Designing a minibinder against DinB

The target is the damage-inducible protein DinB from Shouchella.

Target sequence: MNAQAHRLYDYHVWANNKVFAHLNAQEEGLLTRQVTSVFSSIAEVLTHIYTADITWLNVMQGKNFNEIVEIKTEKSKQVAGAPLAVYQEAYQEIAQNFRQFFAANDLSRPIEIEHRRFGKLVCPLEDLVFHVANHGTYHRGNITAMLRQLGLTGVPTDYVFFKYL

Starting binder sequence: MTEELIDDLARRNDFPRLRDLLFALASAEDTPESVREFFARAFRLTEDNPQARDAVYHAMENALFGDPERARRAALEYLRER

The two are predicted to dock like this:
């Protein structure tokens, strides 16, 4: 339907899977190893990307602020500090939910968000999909920086690599 | 003030606390305009420190859907130490 938004979301999933494949090849205990960063560990970044994806899907679905905070908090508890496989299953689940939403909705449809602190935003649903993918890219960069701080190689997730595959 | 907070916590490499305290300060702003101005200033104050700038970014995300109780606890803990 919105081919550009669907493609960018497919990139987001592909890039997350590249990160999971890389992390799965590393030693035990890496996810929770402490680093000097705004996130104390790779696990905290994985939790953050996951709960942000959940947050924005629920915004797109029209849920109210308090309901979203409750959902985000519960989902965060379910994955926080868990083994990599738990994160992988959680990421697969949210991706399935996004795809179900895409199948049922016109992403060019406008949505209005009123936020107590940031005010009103009117944009098409596809802009929030762009946000999800862009937000994920930002924090996958954080994971690469953390890996380098720990003496490991980063994860190549440039969009152009997705296009070659 | 905000500049002193940024300078102090960035010197100490305490970026998670910087994030949480910036969120707490932003939560005290009364209007969308003042929130936007708060974060614009924080971004300018951190332009030469990528990790501090990342803390500002995440504080801004938390101002959307973050847990205000976490921010309040961080503020109280910081004040107790000073």

Every structure and every effect on binding described here is computed rather than measured.

Design 1. What does the substitution F15W, in helix 2, do for the starting binder?

Prediction: It makes no appreciable difference. The binder cannot be placed reliably on the target with either phenylalanine or tryptophan here, so there are no contacts to compare. The starting sequence remains the working design.

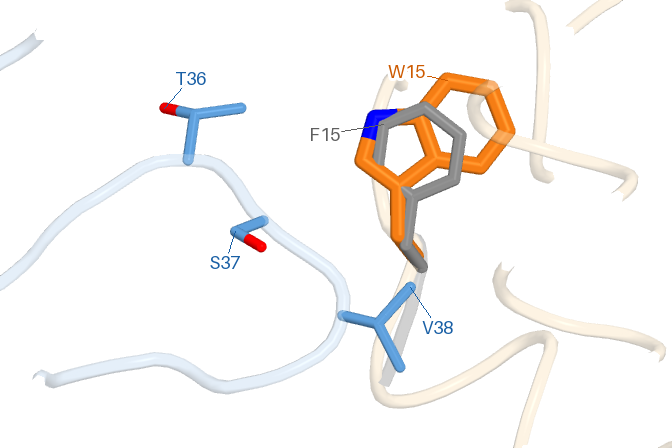
Binder substitution F15W, with the old side chain in gray, the new one in orange, and target residues T36, S37 and V38 in blue. Only one of the repeated predictions is pictured each time, with dashes for its possible hydrogen bonds; the discussion ignores those that don't recur across predictions.

Design 2. How does H58Q, in helix 4, compare with the working design?

Prediction: It comes out ahead. With histidine the binder has no dependable placement, whereas Q58 settles against target V38 and F39. Glutamine is polar like histidine but more flexible, which may let it fit where a rigid ring sits awkwardly. H58Q enters the working design.

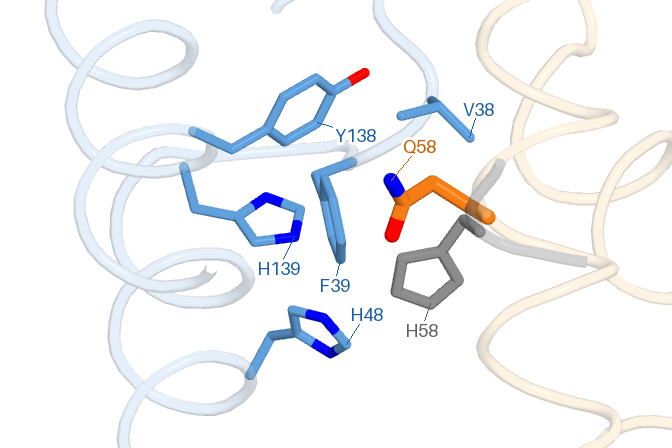
Binder substitution H58Q with target V38, F39, H48, Y138 and H139.

Design 3. What happens with F65L, farther along helix 4?

Prediction: Predicted affinity is about the same. Binder F65 lies against a largely nonpolar patch formed by target T55, W56, V59, F65 and I68. The smaller leucine reaches only W56 in that patch, though the backbone hydrogen bond to target K72 survives. Meanwhile binder L64 gains contact with target W56 and H115, and binder D54 loses its hydrogen bond to target Y138. The neighbor's new packing may offset the losses. The working design keeps F65.

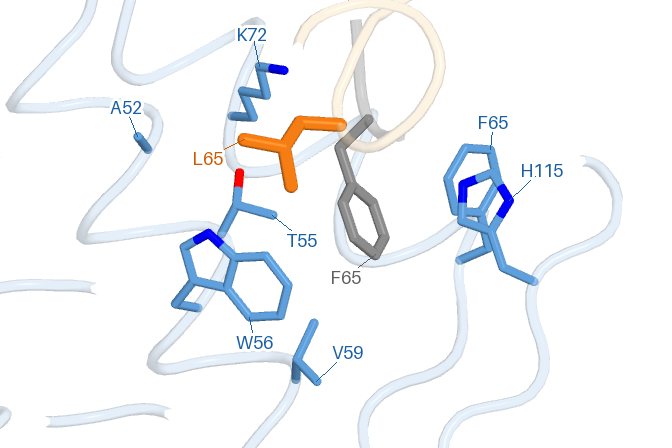
Binder substitution F65L with target residues including T55, W56, V59, F65 and K72.

Design 4. Does F15Y, in helix 2, change predicted binding?

Prediction: The two designs are roughly level. Binder F15 rests on the target's loop residues T36 and S37, while tyrosine meets only T36. Neither the added hydroxyl nor the missing contact seems to matter much, and F15 stays.

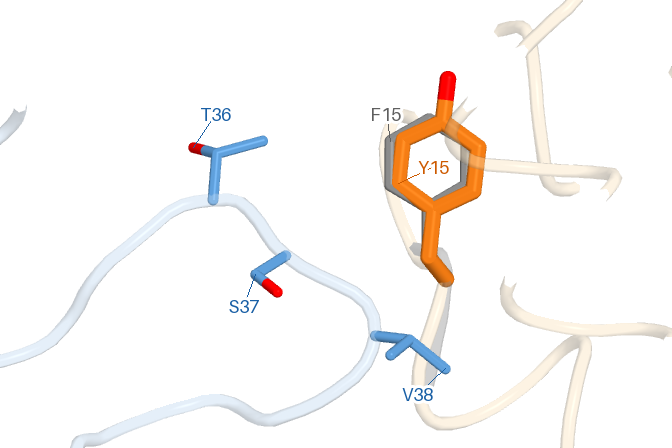
Binder substitution F15Y beside target T36, S37 and V38.

Design 5. What is the effect of Y57R, in helix 4?

Prediction: Predicted affinity is higher. Binder Y57 only grazes target Y138, whereas arginine lies against it. A long, flexible side chain ending in a flat, positively charged group is a good partner for an aromatic ring, which plausibly explains the gain. Y57R joins H58Q in the working design.

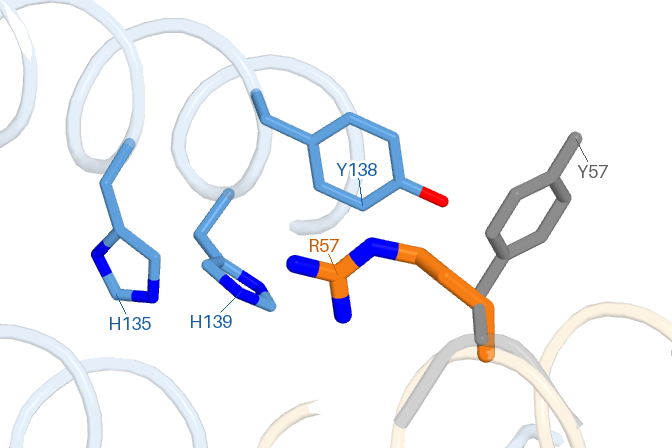
Binder substitution Y57R with target H135, Y138 and H139.

Design 6. What if Q58H now restores the original histidine in helix 4?

Prediction: This is a poorer predicted binder. In the working design, Q58 contacts target V38 and F39 and hydrogen bonds to target H48. Histidine retains only F39. Binder R57 gains a hydrogen bond to target H139 and binder E61 meets target H48, but these apparently do not compensate. As in design 2, glutamine's reach and flexibility seem to suit the site, and Q58 is kept.

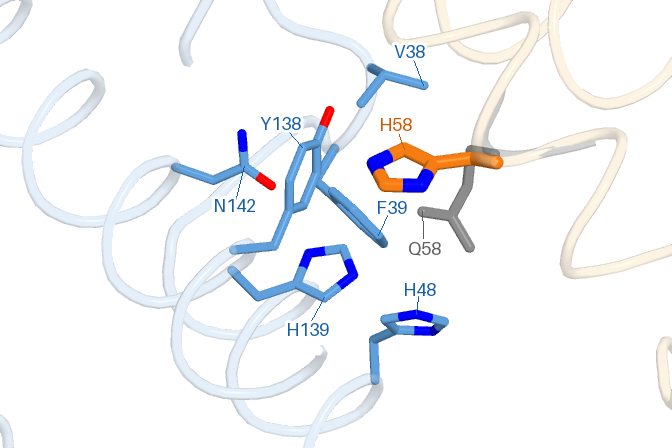
Binder substitution Q58H with target residues including V38, F39 and H48.

Design 7. How does F15Y fare with binder R57 in place?

Prediction: Again, little change is expected. The tyrosine in helix 2 keeps phenylalanine's contact with target T36 and gives up the one with S37, just as before. The working design is unchanged.

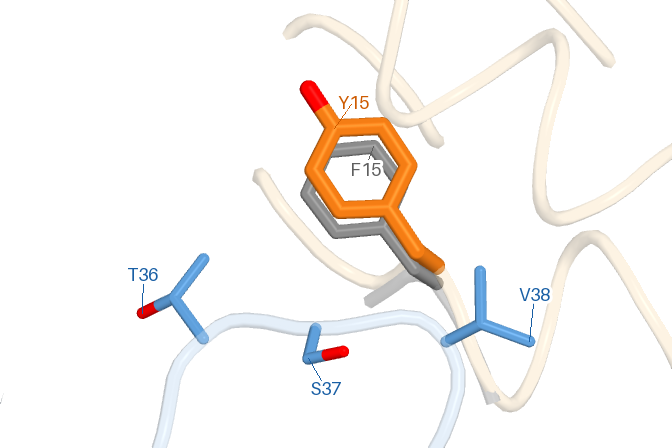
Target T36, S37 and V38 around binder substitution F15Y.

Design 8. What follows from F23D, in helix 2?

Prediction: The substitution is expected to hurt. Binder F23 only brushes target R117, and aspartate makes no lasting target contact, despite a charge that could pair with arginine. Elsewhere, binder F15 loses target S37, while binder E61 gains a hydrogen bond to target H139 and binder L64 meets target W56 and H115. These contacts do not readily explain the result. Possibly the phenylalanine supports the binder's own helix packing, which a small charged residue would do poorly. F23 is retained.

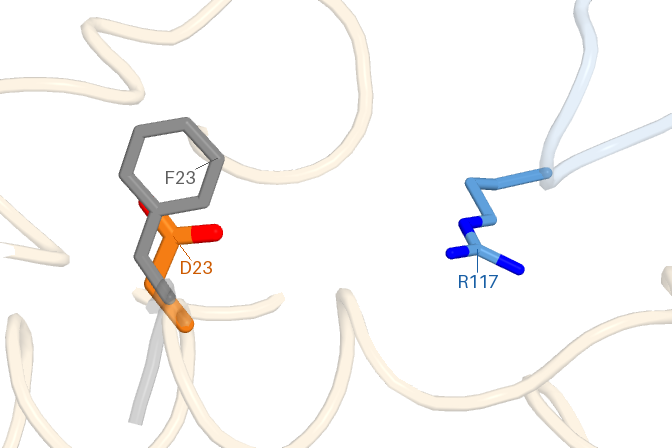
Binder substitution F23D with target R117.

Design 9. How does P16T+D54L, changing helices 2 and 4 together, compare?

Prediction: The pair comes out behind. Binder P16 rests against target V38, whereas threonine hydrogen bonds to the backbone of target S37 and V38. Leucine keeps binder D54's contact with V38 and adds packing against target Y138. Binder R57 gains a hydrogen bond to target H139, but binder F15 loses target S37, and binder Q51 loses its hydrogen bond to the backbone of target T36. The fit along this loop may be disturbed, though neither substitution can be blamed alone. Both are dropped.

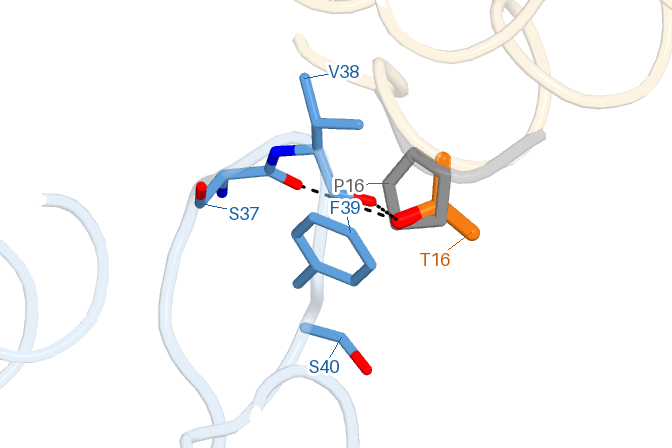
Binder substitution P16T with target S37, V38, F39 and S40.

Design 10. What does D67Y do in the loop after helix 4?

Prediction: Predicted affinity is far lower. Binder D67 makes only glancing contact with target V69, yet with tyrosine the binder no longer has a reliable position on the target. So faint a contact cannot explain the drop. Aspartate often stabilizes turns and helix ends, so its role may be to shape the binder. The working design keeps D67.

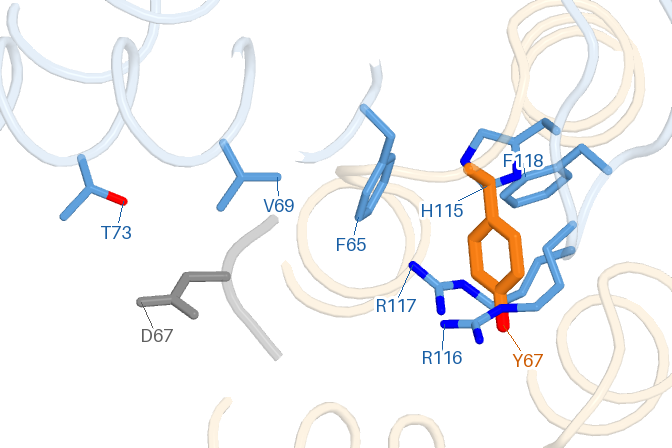
Binder substitution D67Y, laid onto the earlier design's pose, with target residues including F65, V69, T73 and R117.

Design 11. Where does R57V, in helix 4, stand against the working design?

Prediction: It falls behind. Arginine lies against target Y138, which the short, branched valine scarcely reaches. A new contact between binder E61 and target H48 does not make up the difference. Both tyrosine and valine engage Y138 less than arginine does, suggesting that this position benefits from length combined with flexibility. R57 stays.

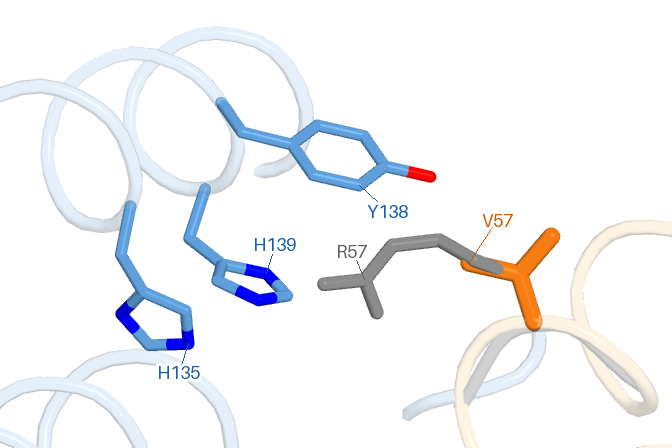
Binder substitution R57V with target H135, Y138 and H139.

Design 12. What comes of M60L, also in helix 4?

Prediction: The substitution is expected to be neutral. Methionine and leucine both sit against target F118, and binder E61 picks up a hydrogen bond to target H139 without evident benefit. Either medium-sized nonpolar side chain seems adequate beside this ring. M60 remains in the working design.

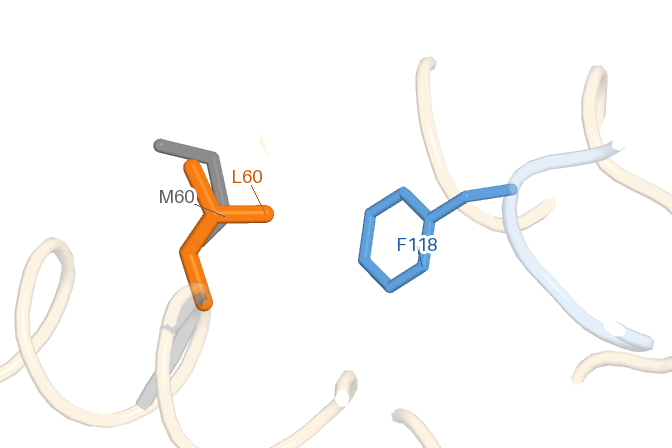
Binder substitution M60L beside target F118.

Design 13. What is the result of S27V+A63Q, in helices 2 and 4?

Prediction: Together they give a better predicted binder. Binder S27 hardly meets target R117, whereas V27 hydrogen bonds to it through the backbone. Binder A63 has a backbone hydrogen bond to R117 and contacts target F118. Glutamine keeps the F118 contact, hydrogen bonds to R117 and adds a backbone hydrogen bond to target H115.

Binder A26 and E29 also gain backbone hydrogen bonds to R117, while binder P32 and V35 lose their contacts with F118 and R117, respectively. Arginine can donate hydrogen bonds in several directions, so surrounding it with acceptors is a plausible source of the gain. The credit cannot be divided between the substitutions, and both are carried forward.

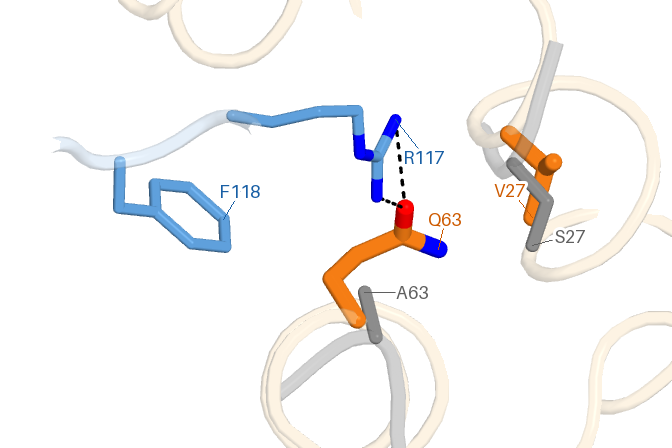
Binder substitutions S27V+A63Q with target R117 and F118.

Design 14. How does the binder respond to L64D, in helix 4?

Prediction: Its predicted affinity is lower. Binder L64 lies against target F118 and makes a backbone hydrogen bond to target H115. Aspartate contacts and hydrogen bonds to H115 but leaves F118, and binder F65 loses target W56. Binder F15 and A55 gain contact with target V38, as does binder P32 with F118. The likely cost is placing a charge, which prefers water, near aromatic side chains that suit leucine. L64 is kept.

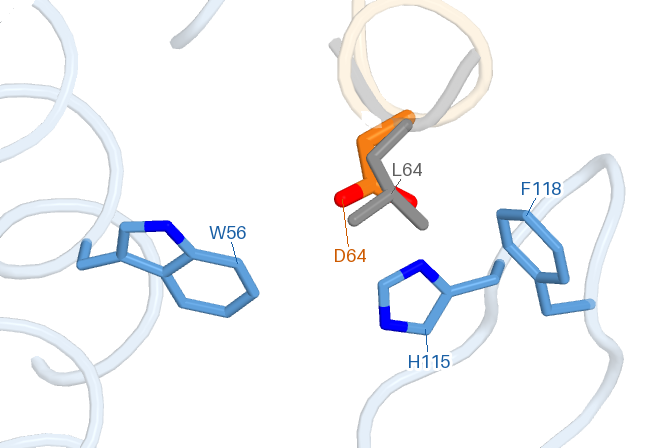
Binder substitution L64D with target W56, H115 and F118.

Design 15. What does F15Y do now that the working design includes S27V+A63Q?

Prediction: It once more comes out about even. This time tyrosine keeps both of phenylalanine's partners, target T36 and S37, and adds V38, while binder E61 loses its packing against target H135. This helix 2 position appears to accept either ring, and F15 stays.

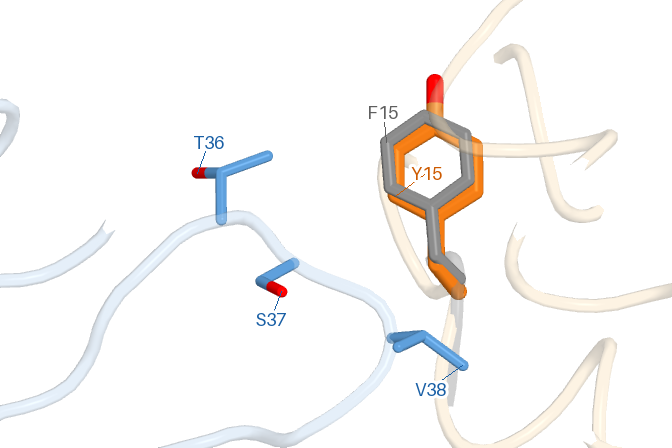
Binder substitution F15Y with target residues T36, S37 and V38.

Design 16. What happens with Q63Y, in helix 4?

Prediction: This is a much poorer predicted binder. Tyrosine keeps the backbone hydrogen bond to target H115 and the contact with target F118, and adds packing against H115, but glutamine's hydrogen bond to target R117 disappears. Binder A26 also loses its backbone hydrogen bond to R117, and binder F65 loses target F65 and I68. The bulky ring may displace neighboring parts of the interface in a way that alanine and glutamine do not. Q63 is retained.

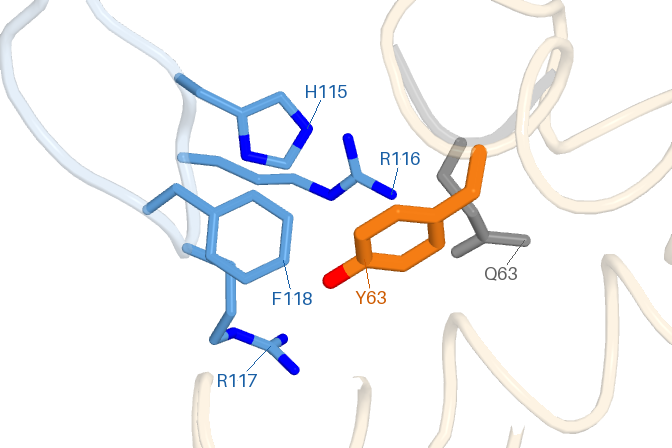
Binder substitution Q63Y with target H115, R116, R117 and F118.

Design 17. What is the effect of Q51L, early in helix 4?

Prediction: It is expected to help. Glutamine hydrogen bonds to the backbone of target T36, while leucine nestles against that residue, and binder P32 regains contact with target F118. A hydrogen bond that competes with water can be worth little, so covering the nonpolar part of the threonine may be the better trade. Q51L enters the working design.

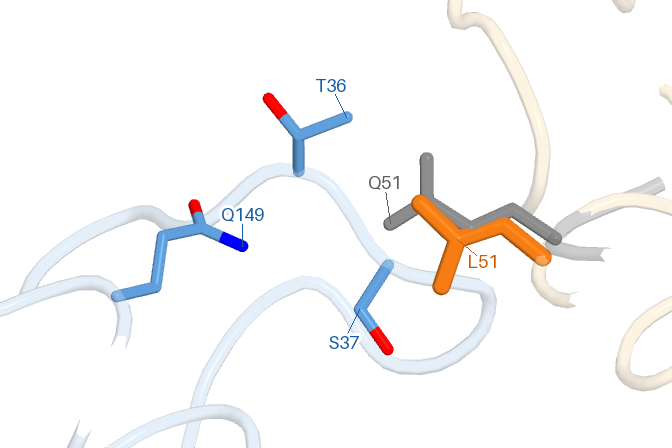
Binder substitution Q51L with target T36, S37 and Q149.

Design 18. How does N13E+D54Q, in the loop before helix 2 and in helix 4, compare?

Prediction: Predicted affinity is essentially unchanged. Glutamate contacts target T36 just as binder N13 does. Binder D54 rests on target V38 and hydrogen bonds to target Y138, whereas glutamine only skims target V38, Y138 and N142. The aspartate's contacts may be dispensable, or the two substitutions may offset each other. Neither is carried forward.

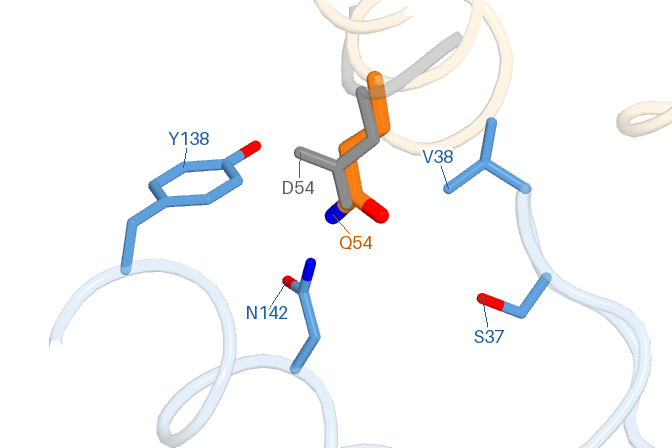
Binder substitution D54Q with target S37, V38, Y138 and N142.

The best design overall is design 17, which carries S27V+Q51L+Y57R+H58Q+A63Q. It is a far better predicted binder than the starting sequence, and its interface is modelled with confidence.

Final binder sequence: MTEELIDDLARRNDFPRLRDLLFALAVAEDTPESVREFFARAFRLTEDNPLARDAVRQAMENQLFGDPERARRAALEYLRER

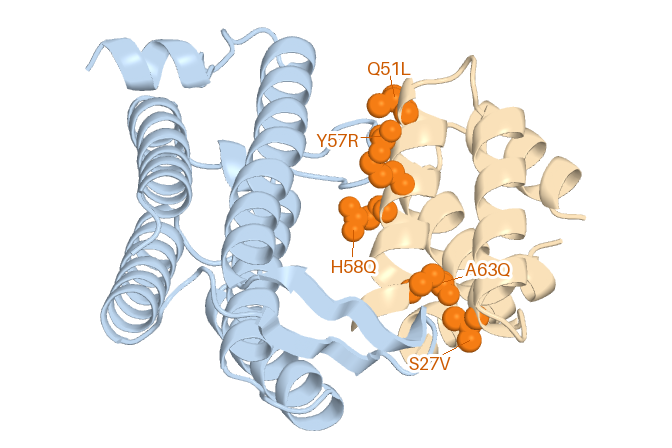
The whole final complex, with the target in pale blue, the binder in pale orange, and side chains that differ from the start as orange spheres.

Against this target, the predictions favor an interface carried mainly by binder helix 4, with long, flexible polar side chains in its middle. Binder R57 lies against target Y138, and binder Q58 meets target F39 and hydrogen bonds to H48. Binder E61, which is never varied, hydrogen bonds to target H48 and H135. Nonpolar side chains suit the flanks: binder L51 against target T36, binder L64 against target H115 and F118, and binder F65 on the patch around target W56. Leucine does about as well as the original residue at binder positions 60 and 65.

The predictions also favor binder V27 and Q63 as a pair, with the glutamine and the backbone of binder A26, V27 and E29 engaging target R117. At the target's T36 to V38 loop, binder N13, F15, P16 and R19 add contacts, and position 15 takes phenylalanine or tyrosine about equally well.

The binder changes that the predictions disfavor are tyrosine or valine at 57, histidine at 58, aspartate in place of nonpolar F23 or L64, the combination P16T+D54L, and above all tyrosine at 63 or 67. They favor keeping binder F23 and D67 even though these hardly reach the target, so a residue with little interface contact is not necessarily free to change.